# Tuning a minibinder against a glutathione transferase

The target is a glutathione transferase from the BOP clade of grasses, and the sequence used here may be a single domain of it.

Target sequence: MAPAKVYGPVMSTNVLRILLCLEEVGAEYEVVPVDMSTGEHKRPPHTALNPFGQVPAFQDGDLTLFVESKHFDIAMSPIIFQCFIIPMFKGGATDMAVVNENIEKLKKALEVYEAQLSKSKYLAGDFISLADISHFPTIYYLLASAHASVLEAYPHAKAWVADIMRGQV

The starting design is a minibinder of 68 residues with three helices: PRFFILYLIAEYIFANSDDPEEAIRTMEEALDDAERRFPGDEDVRREIEKIRRILKTLRRAVRRQESQ

Folding the sequences together gives this model.
């Protein structure tokens, strides 16, 4: 089986996210760096993900879905840092002002997800894709936090979270 | 249980660094620290190994780009 080729800037968090997903399925991979010197900022990497078997349709939808997932990740990153990284590695106290501010941002992102997930079972359609699976690390820690109750206001997103967590066993 | 915090640390480091070799080295040091902090934890060991493979792949890509 030929290695999956992941195209993107080496420092891209989207590339890291894809590589984690490939590790979870035991796929072989290599990274082909993309030169962004023309002024283009962060772009989702172009991928040939042979283990998923959804190459043409998945690639057409990836750019839009990666942009929407940015809002979720922007909100979750400070929450995870405050609730897990600081206590676990730095020995400090959680800054609840930062957490509460980002919970409000997370609610805004969940409103968008709720609307989309009321129309389809998964973010890209009625089929699971990388757009859903790439949320697993941040969802895992949302559920492990004291703030999982934020999902109660978003029943389709809550069901989607439960489905993703079940499928990653 | 799964242990994804080290992966999320890697995302943080890479998002806040301009130097790929330094970011990779910093993350390798974080992995060494985590190995010392969680000895004998198989979930942690497994996640460290996955991230080490990722970092090895990224380092090869960086060096290939520099040699062109």
């Amino acid at each position: 089986m030929a290695p999956a080729k992941v195209y993107g800037p080496v420092m891209s968090t989207n590339v890291l996210r894809i590589l984690l997903c490939l590790e979870e399925v035991g796929a072989e991979y290599e990274v082909v760096p993309v030169d962004m010197s023309t002024g283009e900022h962060k772009r989702p990497p172009h991928t040939a993900l042979n283990p998923f078997g959804q190459v043409p349709a998945f690639q057409d939808g990836d750019l839009t879905l990666f942009v929407e997932s940015k809002h979720f990740d922007i909100a979750m990153s400070p929450i995870i840092f405050q609730c897990f990284i600081i206590p676990m590695f730095k020995g400090g106290a959680t800054d609840m002002a930062v957490v509460n501010e980002n919970i409000e941002k997370l609610k805004k992102a969940l409103e968008v997800y709720e609307a989309q997930l009321s129309k389809s079972k998964y973010l890209a359609g009625d089929f699971i894709s990388l757009a859903d699976i790439s949320h697993f690390p941040t969802i895992y820690y949302l559920l492990a936090s004291a703030h999982a109750s934020v999902l109660e206001a978003y029943p389709h997103a809550k069901a989607w979270v439960a489905d993703i967590m079940r499928g990653q066993v | 249980p799964r242990f994804f915090i080290l992966y999320l640390i890697a995302e943080y480091i890479f998002a806040n660094s301009d130097d790929p070799e330094e970011a990779i080295r910093t993350m390798e040091e974080a992995l060494d620290d985590a190995e010392r902090r969680f000895p004998g934890d198989e979930d942690v060991r497994r996640e460290i190994e996955k991230i080490r493979r990722i970092l090895k792949t990224l380092r090869r890509a960086v060096r290939r780009q520099e040699s062109q």

On one side of the site, the target presents Val10, Met11, Leu16, Leu19 and Val31, a hydrophobic stretch bordered by the charged Arg17, Glu23 and Glu24. On the other lie its Ile80, Ile85 and Phe89 and the helical segment from Phe136 to Tyr141.

All structures and binding outcomes described here come from computation, not measurement. Each mutant is made from the running best, initially the starting design, and replaces it only by ranking better.

## 1. Arg2 to His, Lys50 to Ala, Ser67 to Ala

Changing the binder's Arg2 to His, Lys50 to Ala and Ser67 to Ala gives a mutant that ranks worse. Arg2 and Lys50 each form a salt bridge with target Glu24, and both bridges disappear, along with Arg2's hold on target Tyr140. Position 67 has no steady contact, so those losses are the likelier cause.

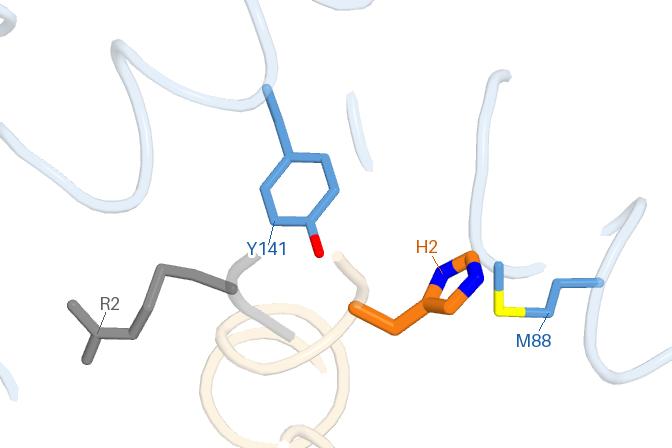
Arg2 to His near target Met88 and Tyr141, with the old binder laid onto the new pose (old side chain gray, new one orange, target residues blue). Dashes in these pictures mark polar contacts in a single prediction; a bond that most other predictions lack is treated as absent in the text.

## 2. Arg2 to Phe, Phe4 to Tyr, Arg37 to Gln

With Arg2 to Phe, Phe4 to Tyr and Arg37 to Gln, the design is far less likely to bind, by the model. The original residues engage target Glu24, Phe89 and the segment around Pro137. The mutant cannot be placed reliably, so the damage cannot be traced to a particular contact.

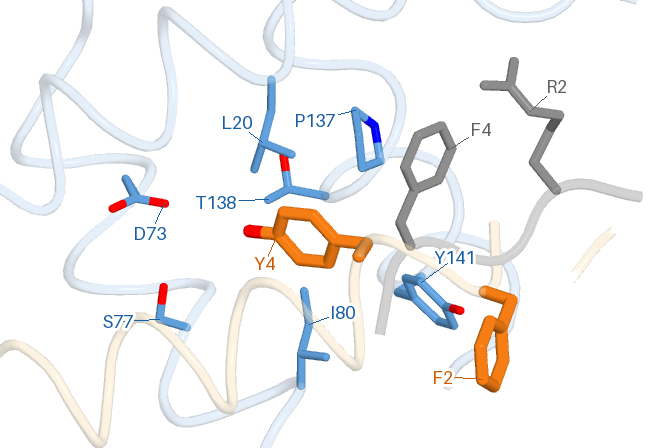
Phe4 to Tyr and Arg2 to Phe, with target Leu20, Ile80, Pro137 and Tyr141.

## 3. Pro20 to Ala, Gln65 to Leu

Pro20 to Ala plus Gln65 to Leu ranks far worse. Binder Pro20 rests against target Met11, and Gln65 against target Pro33. No dependable complex emerges for the mutant. Proline may help start the second helix, but that is conjecture.

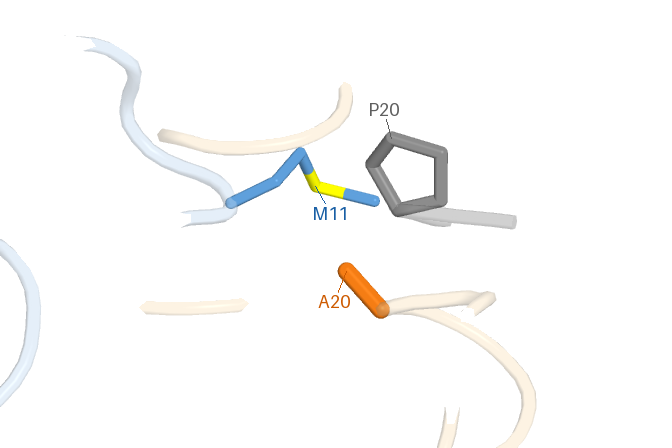
Pro20 to Ala, with target Met11.

## 4. Ile9 to Tyr, Lys50 to Ala, Val62 to Ala

Combining Ile9 to Tyr, Lys50 to Ala and Val62 to Ala makes the modelled interaction stronger, and all three mutations are carried forward. Where Ile9 meets only target Ile85, the larger tyrosine also reaches target Phe89, as binder Leu6 now does. This broader hydrophobic cover plausibly outweighs position 50's lost salt bridge to target Glu24 and position 62's reduced contact with target Val10.

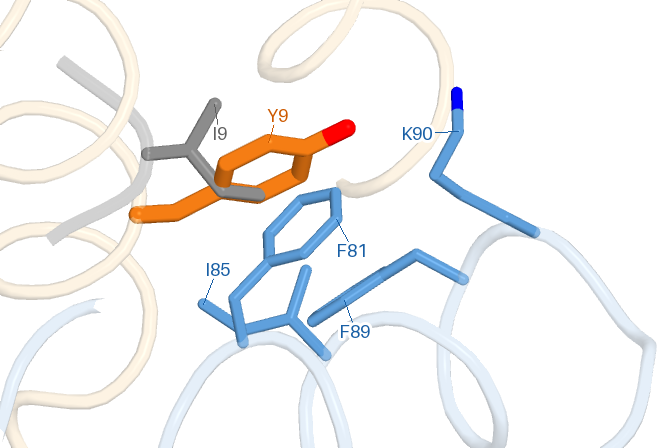
Ile9 to Tyr, with target Phe81, Ile85, Phe89 and Lys90.

## 5. Ile5 to Met, Leu8 to Thr

The mutant with Ile5 to Met and Leu8 to Thr is expected to be a far weaker binder. Branched Ile5 nestles among target Ile85, Met88, Phe89 and Tyr141, while flexible methionine keeps only Phe89. Threonine, shorter than leucine, loses touch with target Ile80, Pro137 and Tyr141. Both mutations appear to loosen the first helix's grip.

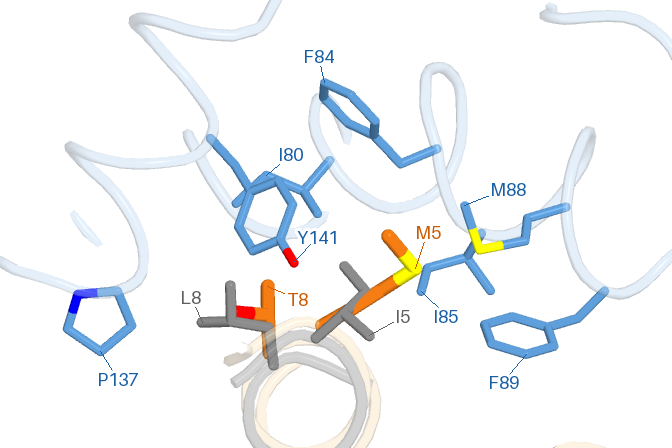
Ile5 to Met and Leu8 to Thr, with target Ile80, Ile85, Phe89 and Tyr141.

## 6. Asp19 to Phe, Leu58 to Trp

After Asp19 to Phe and Leu58 to Trp, the design ranks worse. In the third helix, Trp58 retains leucine's contacts with target Val10 and Leu19 and adds Met11 and Leu16. Phe19, in a binder loop, finds no steady partner. Extra contact need not mean better fit: the indole may be too bulky, or the unpartnered phenyl ring may be costly.

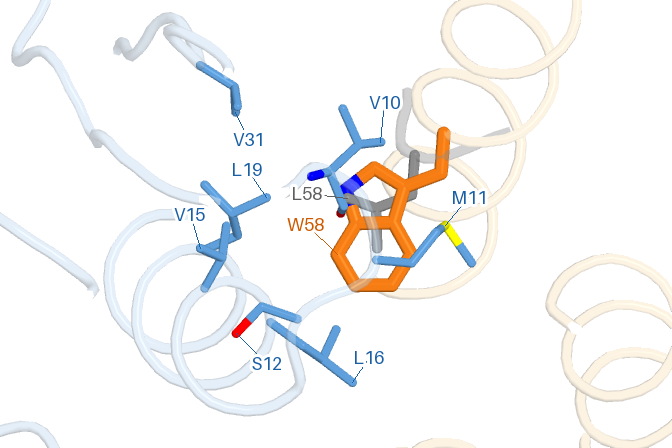
Leu58 to Trp, with target Val10, Met11, Leu16 and Leu19.

## 7. Ala61 to Trp, Ala62 to Leu

Ala61 to Trp and Ala62 to Leu make the modelled interaction much weaker. Both new side chains touch target Val10, and Trp61 hydrogen-bonds to the backbone of target Val31. However, binder Leu58 loses target Leu19 and binder Gln65 loses target Pro33, suggesting that the added bulk displaces the third helix.

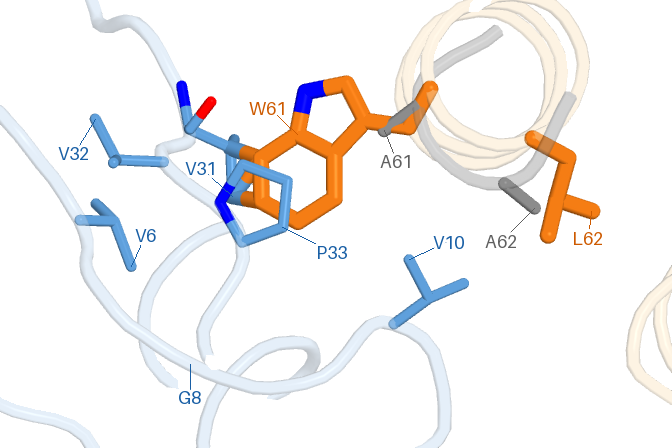
Ala61 to Trp and Ala62 to Leu, with target Val10, Val31 and Pro33.

## 8. Phe3 to Val, Ile5 to Gln, Ala34 to Tyr

Together, Phe3 to Val, Ile5 to Gln and Ala34 to Tyr rank worse. Polar Gln5 gives up isoleucine's hydrophobic cluster and only grazes target Tyr141. Neither Val3 nor Tyr34 makes a steady contact, and binder Leu8 slips off target Ile80 and Pro137. Poorer packing along the first helix is a likely explanation.

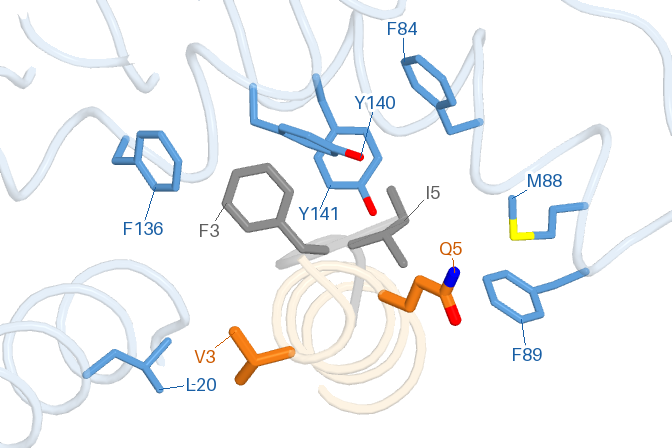
Ile5 to Gln and Phe3 to Val, with target Met88, Phe89, Tyr140 and Tyr141.

## 9. Glu11 to Leu, Arg64 to Glu

With Glu11 to Leu and Arg64 to Glu, the mutant is expected to be a stronger binder and becomes the running best. Position 11, in the first helix, trades a salt bridge with target Arg17 for packing against Arg17 and Leu20, while keeping target Leu16. Arginine has a nonpolar stem, so leucine may suit this spot better than a charge. Glu64 has no steady contact, though an indirect contribution remains possible.

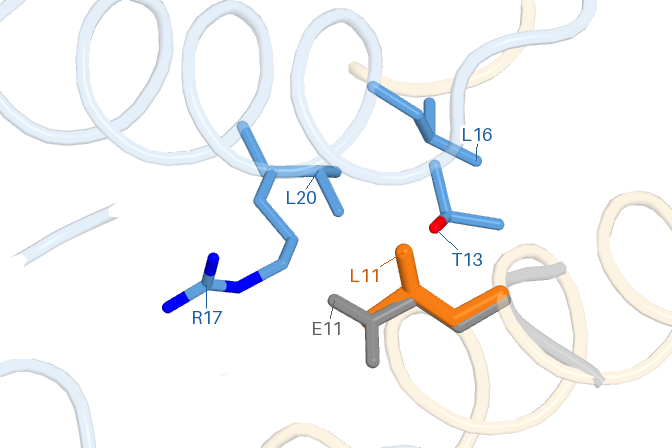
Glu11 to Leu, with target Thr13, Leu16, Arg17 and Leu20.

## 10. Ala23 to Gly, Arg60 to Asn

Ala23 to Gly and Arg60 to Asn leave the ranking about the same and are not kept. Without its methyl group, binder position 23 merely brushes target Met11, and position 60 has no steady contact in either form. Neither side chain seems to contribute much.

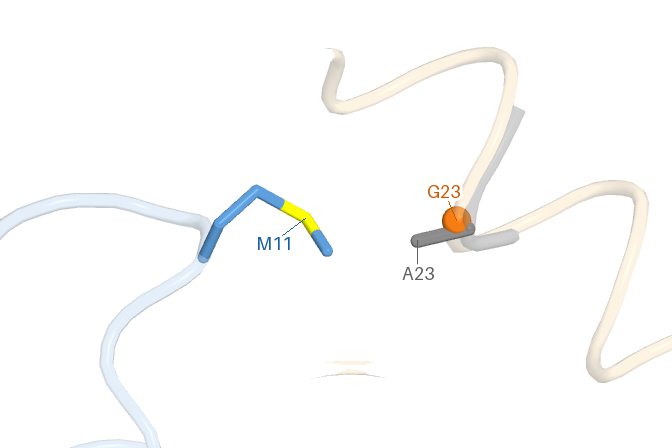
Ala23 to Gly, with target Met11.

## 11. Tyr7 to Lys, Leu58 to Phe

Introducing Tyr7 to Lys and Leu58 to Phe makes binding less likely, by the model. Lys7 replaces tyrosine's hydrogen bond to target Glu24 with a salt bridge, but lacks its broad ring. Phe58 adds target Met11, Val15 and Leu16, while binder Ala61 loses target Pro33. The larger residue may be shifting its neighbours.

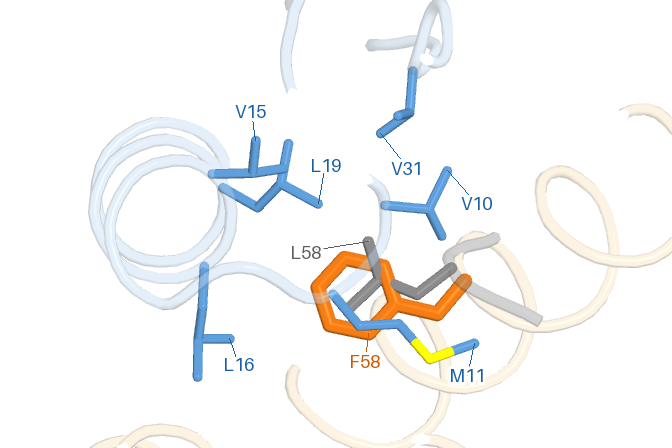
Leu58 to Phe, with target Val10, Met11, Val15, Leu16 and Leu19.

## 12. Phe14 to Leu, Leu58 to Asn

The pairing of Phe14 to Leu with Leu58 to Asn ranks far worse. Leu14 preserves the contacts with target Met11 and Leu16. Asn58 hydrogen-bonds to the backbone of target Met11 but lets go of target Leu19. Placing an amide in this hydrophobic patch probably costs more than the bond repays.

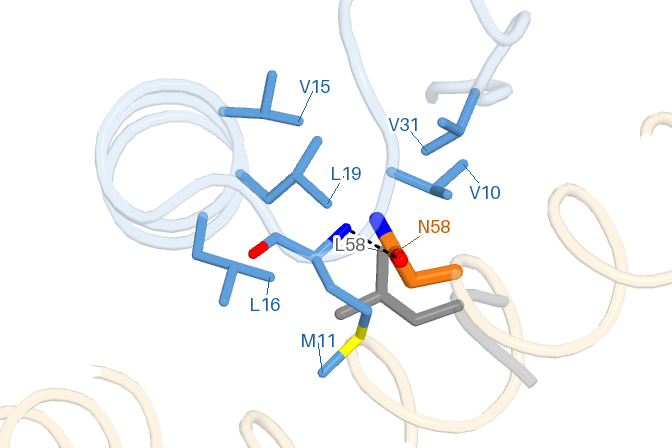
Leu58 to Asn, with target Val10, Met11 and Leu19.

## 13. Tyr9 to Phe, Leu11 to Met

On changing Tyr9 to Phe and Leu11 to Met, the modelled interaction gets weaker. Phe9 keeps target Ile85 but exchanges Phe89 for Phe81. Met11 leaves target Arg17 and Leu20 for Thr13 and Asp73. Each surrenders contacts that arrived with an earlier improvement, so either could be responsible.

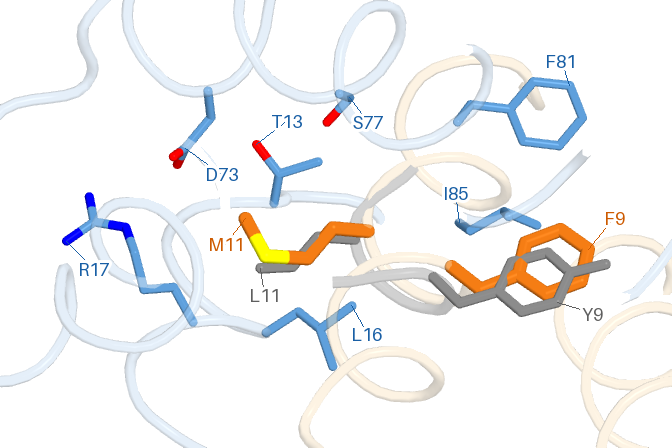
Leu11 to Met and Tyr9 to Phe, with target Thr13, Leu16, Asp73, Phe81 and Ile85.

## 14. Phe4 to Tyr, Leu58 to Phe

Phe4 to Tyr with Leu58 to Phe is expected to give a weaker binder. Tyr4 stays on target Phe136 and Pro137 and adds a hydrogen bond to target Glu24. Phe58 spreads onto target Met11 and Leu16, while binder Ala23 loses Met11 and binder Ala61 loses target Pro33. Mutant 11 shares these losses, which casts suspicion on Phe58.

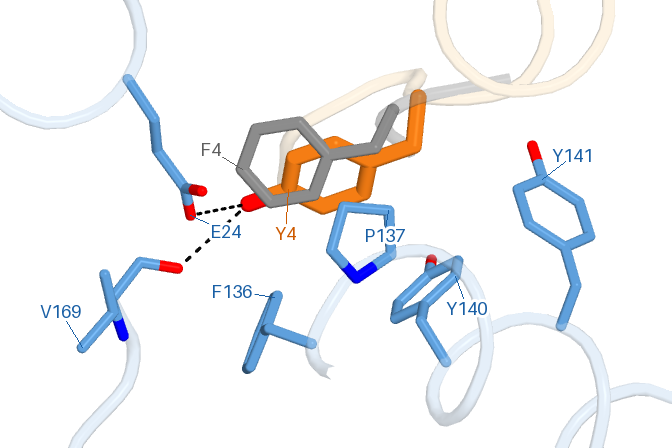
Phe4 to Tyr, with target Glu24, Phe136 and Pro137.

## 15. Leu8 to Asn, Asp19 to Ser

The mutant carrying Leu8 to Asn and Asp19 to Ser ranks better, and both mutations join the running best. Leu8 lies against target Ile80, Pro137, Thr138 and Tyr141. Asparagine keeps Ile80 and hydrogen-bonds to Thr138 and the Pro137 backbone, apparently satisfying polar groups that leucine can only cover. Binder Tyr9 also gains target Phe81. Position 19 still just skims target Met11, making Asn8 the likelier contributor.

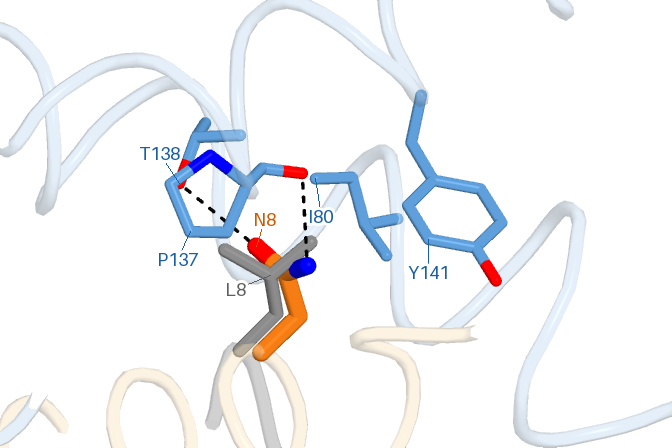
Leu8 to Asn, with target Ile80, Pro137, Thr138 and Tyr141.

## 16. Thr57 to Tyr, Leu58 to Val

Thr57 to Tyr and Leu58 to Val weaken the modelled interaction. Tyr57 meets the same target residues as threonine, Tyr29 and Val31. Leu58 spans target Val10, Leu19 and Val31, whereas valine scarcely reaches Val10 and seems too short. Binder Ala61 also loses target Val31 and Pro33.

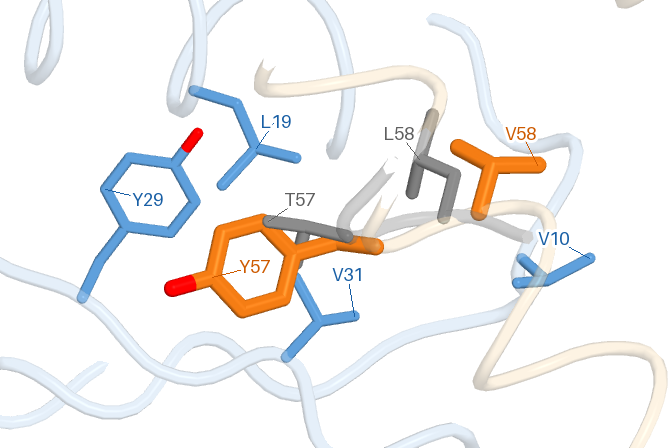
Thr57 to Tyr and Leu58 to Val, with target Val10, Leu19, Tyr29 and Val31.

## 17. Asn8 to Ile, Phe14 to Tyr

With Asn8 to Ile and Phe14 to Tyr, the model finds the design less likely to bind. Ile8 touches more of the target, including Ser77 and Tyr141, but cannot make the hydrogen bonds to Pro137 and Thr138. Tyr14 keeps phenylalanine's contacts with target Met11 and Leu16, so the missing bonds are the more plausible cause.

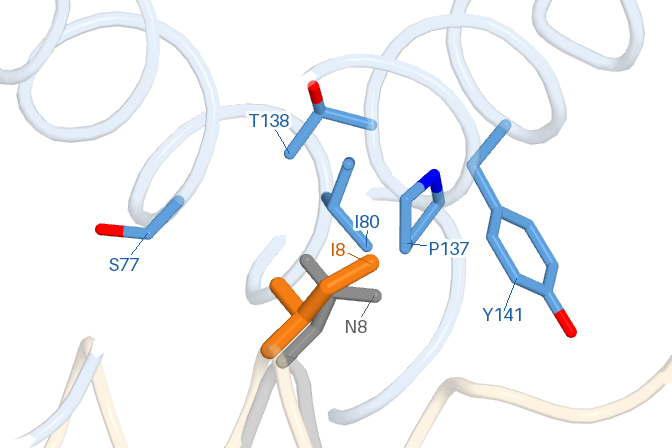
Asn8 to Ile, with target Ser77, Ile80, Pro137, Thr138 and Tyr141.

## 18. Ile5 to Asn, Tyr7 to Leu, Ala10 to Glu

A mutant with Ile5 to Asn, Tyr7 to Leu and Ala10 to Glu ranks far worse. It removes the isoleucine beside target Ile85 and Phe89, deletes the hydroxyl that bonds to target Glu24, and adds charge at a position near target Leu16. Any of these could hurt, and the predicted arrangement is too uncertain to separate them.

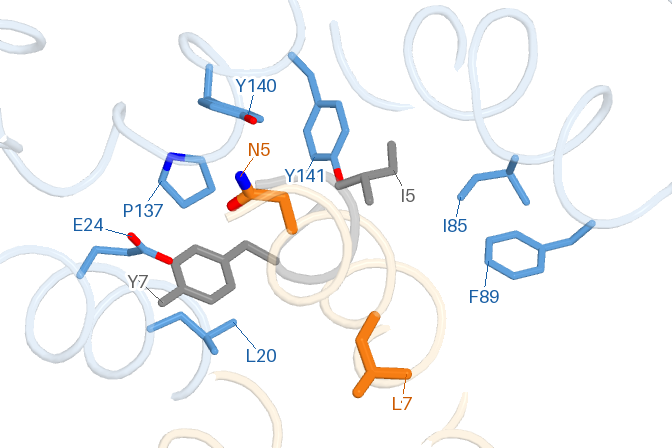
Ile5 to Asn and Tyr7 to Leu, with target Leu20, Glu24, Ile85 and Phe89.

## 19. Asn8 to Gln, Leu11 to Ile

Asn8 to Gln plus Leu11 to Ile yields a design expected to bind more weakly. The longer Gln8 still bonds to target Thr138 but misses the Pro137 backbone. Ile11 exchanges target Arg17 for Leu20, and binder Tyr9 loses target Phe81. Length and branching may matter even when the chemistry is conserved.

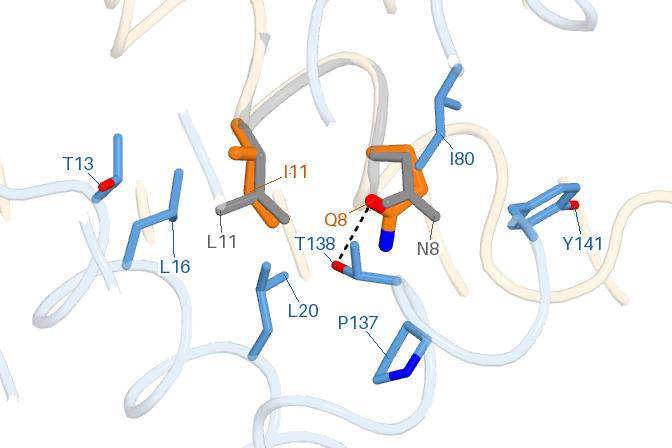
Leu11 to Ile and Asn8 to Gln, with target Leu16, Leu20, Pro137 and Thr138.

## The final design

Mutant 15 is the overall best and ranks far better than the start, with a confidently predicted interface. It carries Leu8 to Asn, Ile9 to Tyr, Glu11 to Leu, Asp19 to Ser, Lys50 to Ala, Val62 to Ala and Arg64 to Glu.

Final sequence: PRFFILYNYALYIFANSDSPEEAIRTMEEALDDAERRFPGDEDVRREIEAIRRILKTLRRAAREQESQ

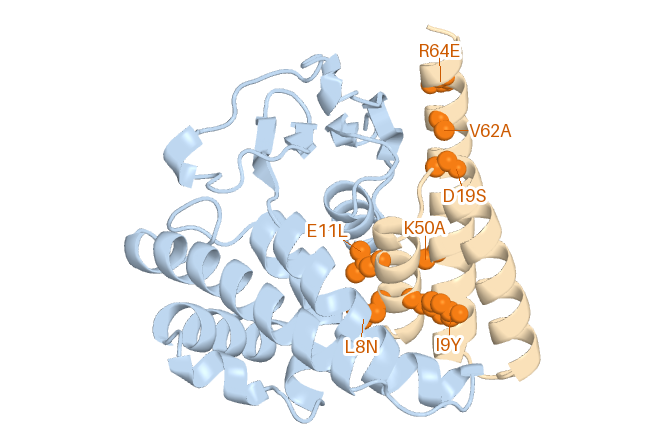
The final complex, with the target pale blue, the binder pale orange and side chains that differ from the start as orange spheres.

## What this target wants from a binder

Because every mutant combines mutations, preferences at single positions are inferences. On the binder's first helix, the predictions favor branched, hydrophobic Ile5 and aromatic Tyr9 against target Ile85 and Phe89, and nonpolar Leu11 beside target Leu16 and Arg17. They favor a short amide at position 8, bonding to target Thr138 and the Pro137 backbone. The best design also retains the rings of Phe4 and Tyr7 near target Glu24 and Pro137, and Phe14 on target Met11 and Leu16.

On the third helix, the predictions favor medium-sized Leu58 against target Val10, Leu19 and Val31, with small residues at 61 and 62, while binder Arg53 keeps its salt bridge to target Glu23. They disfavor polar or flexible replacements at position 5, larger, shorter or polar ones at 58, and added bulk at 61 and 62 together. Overall, they favor side chains that match the local shape and polarity over those that simply touch more of the target.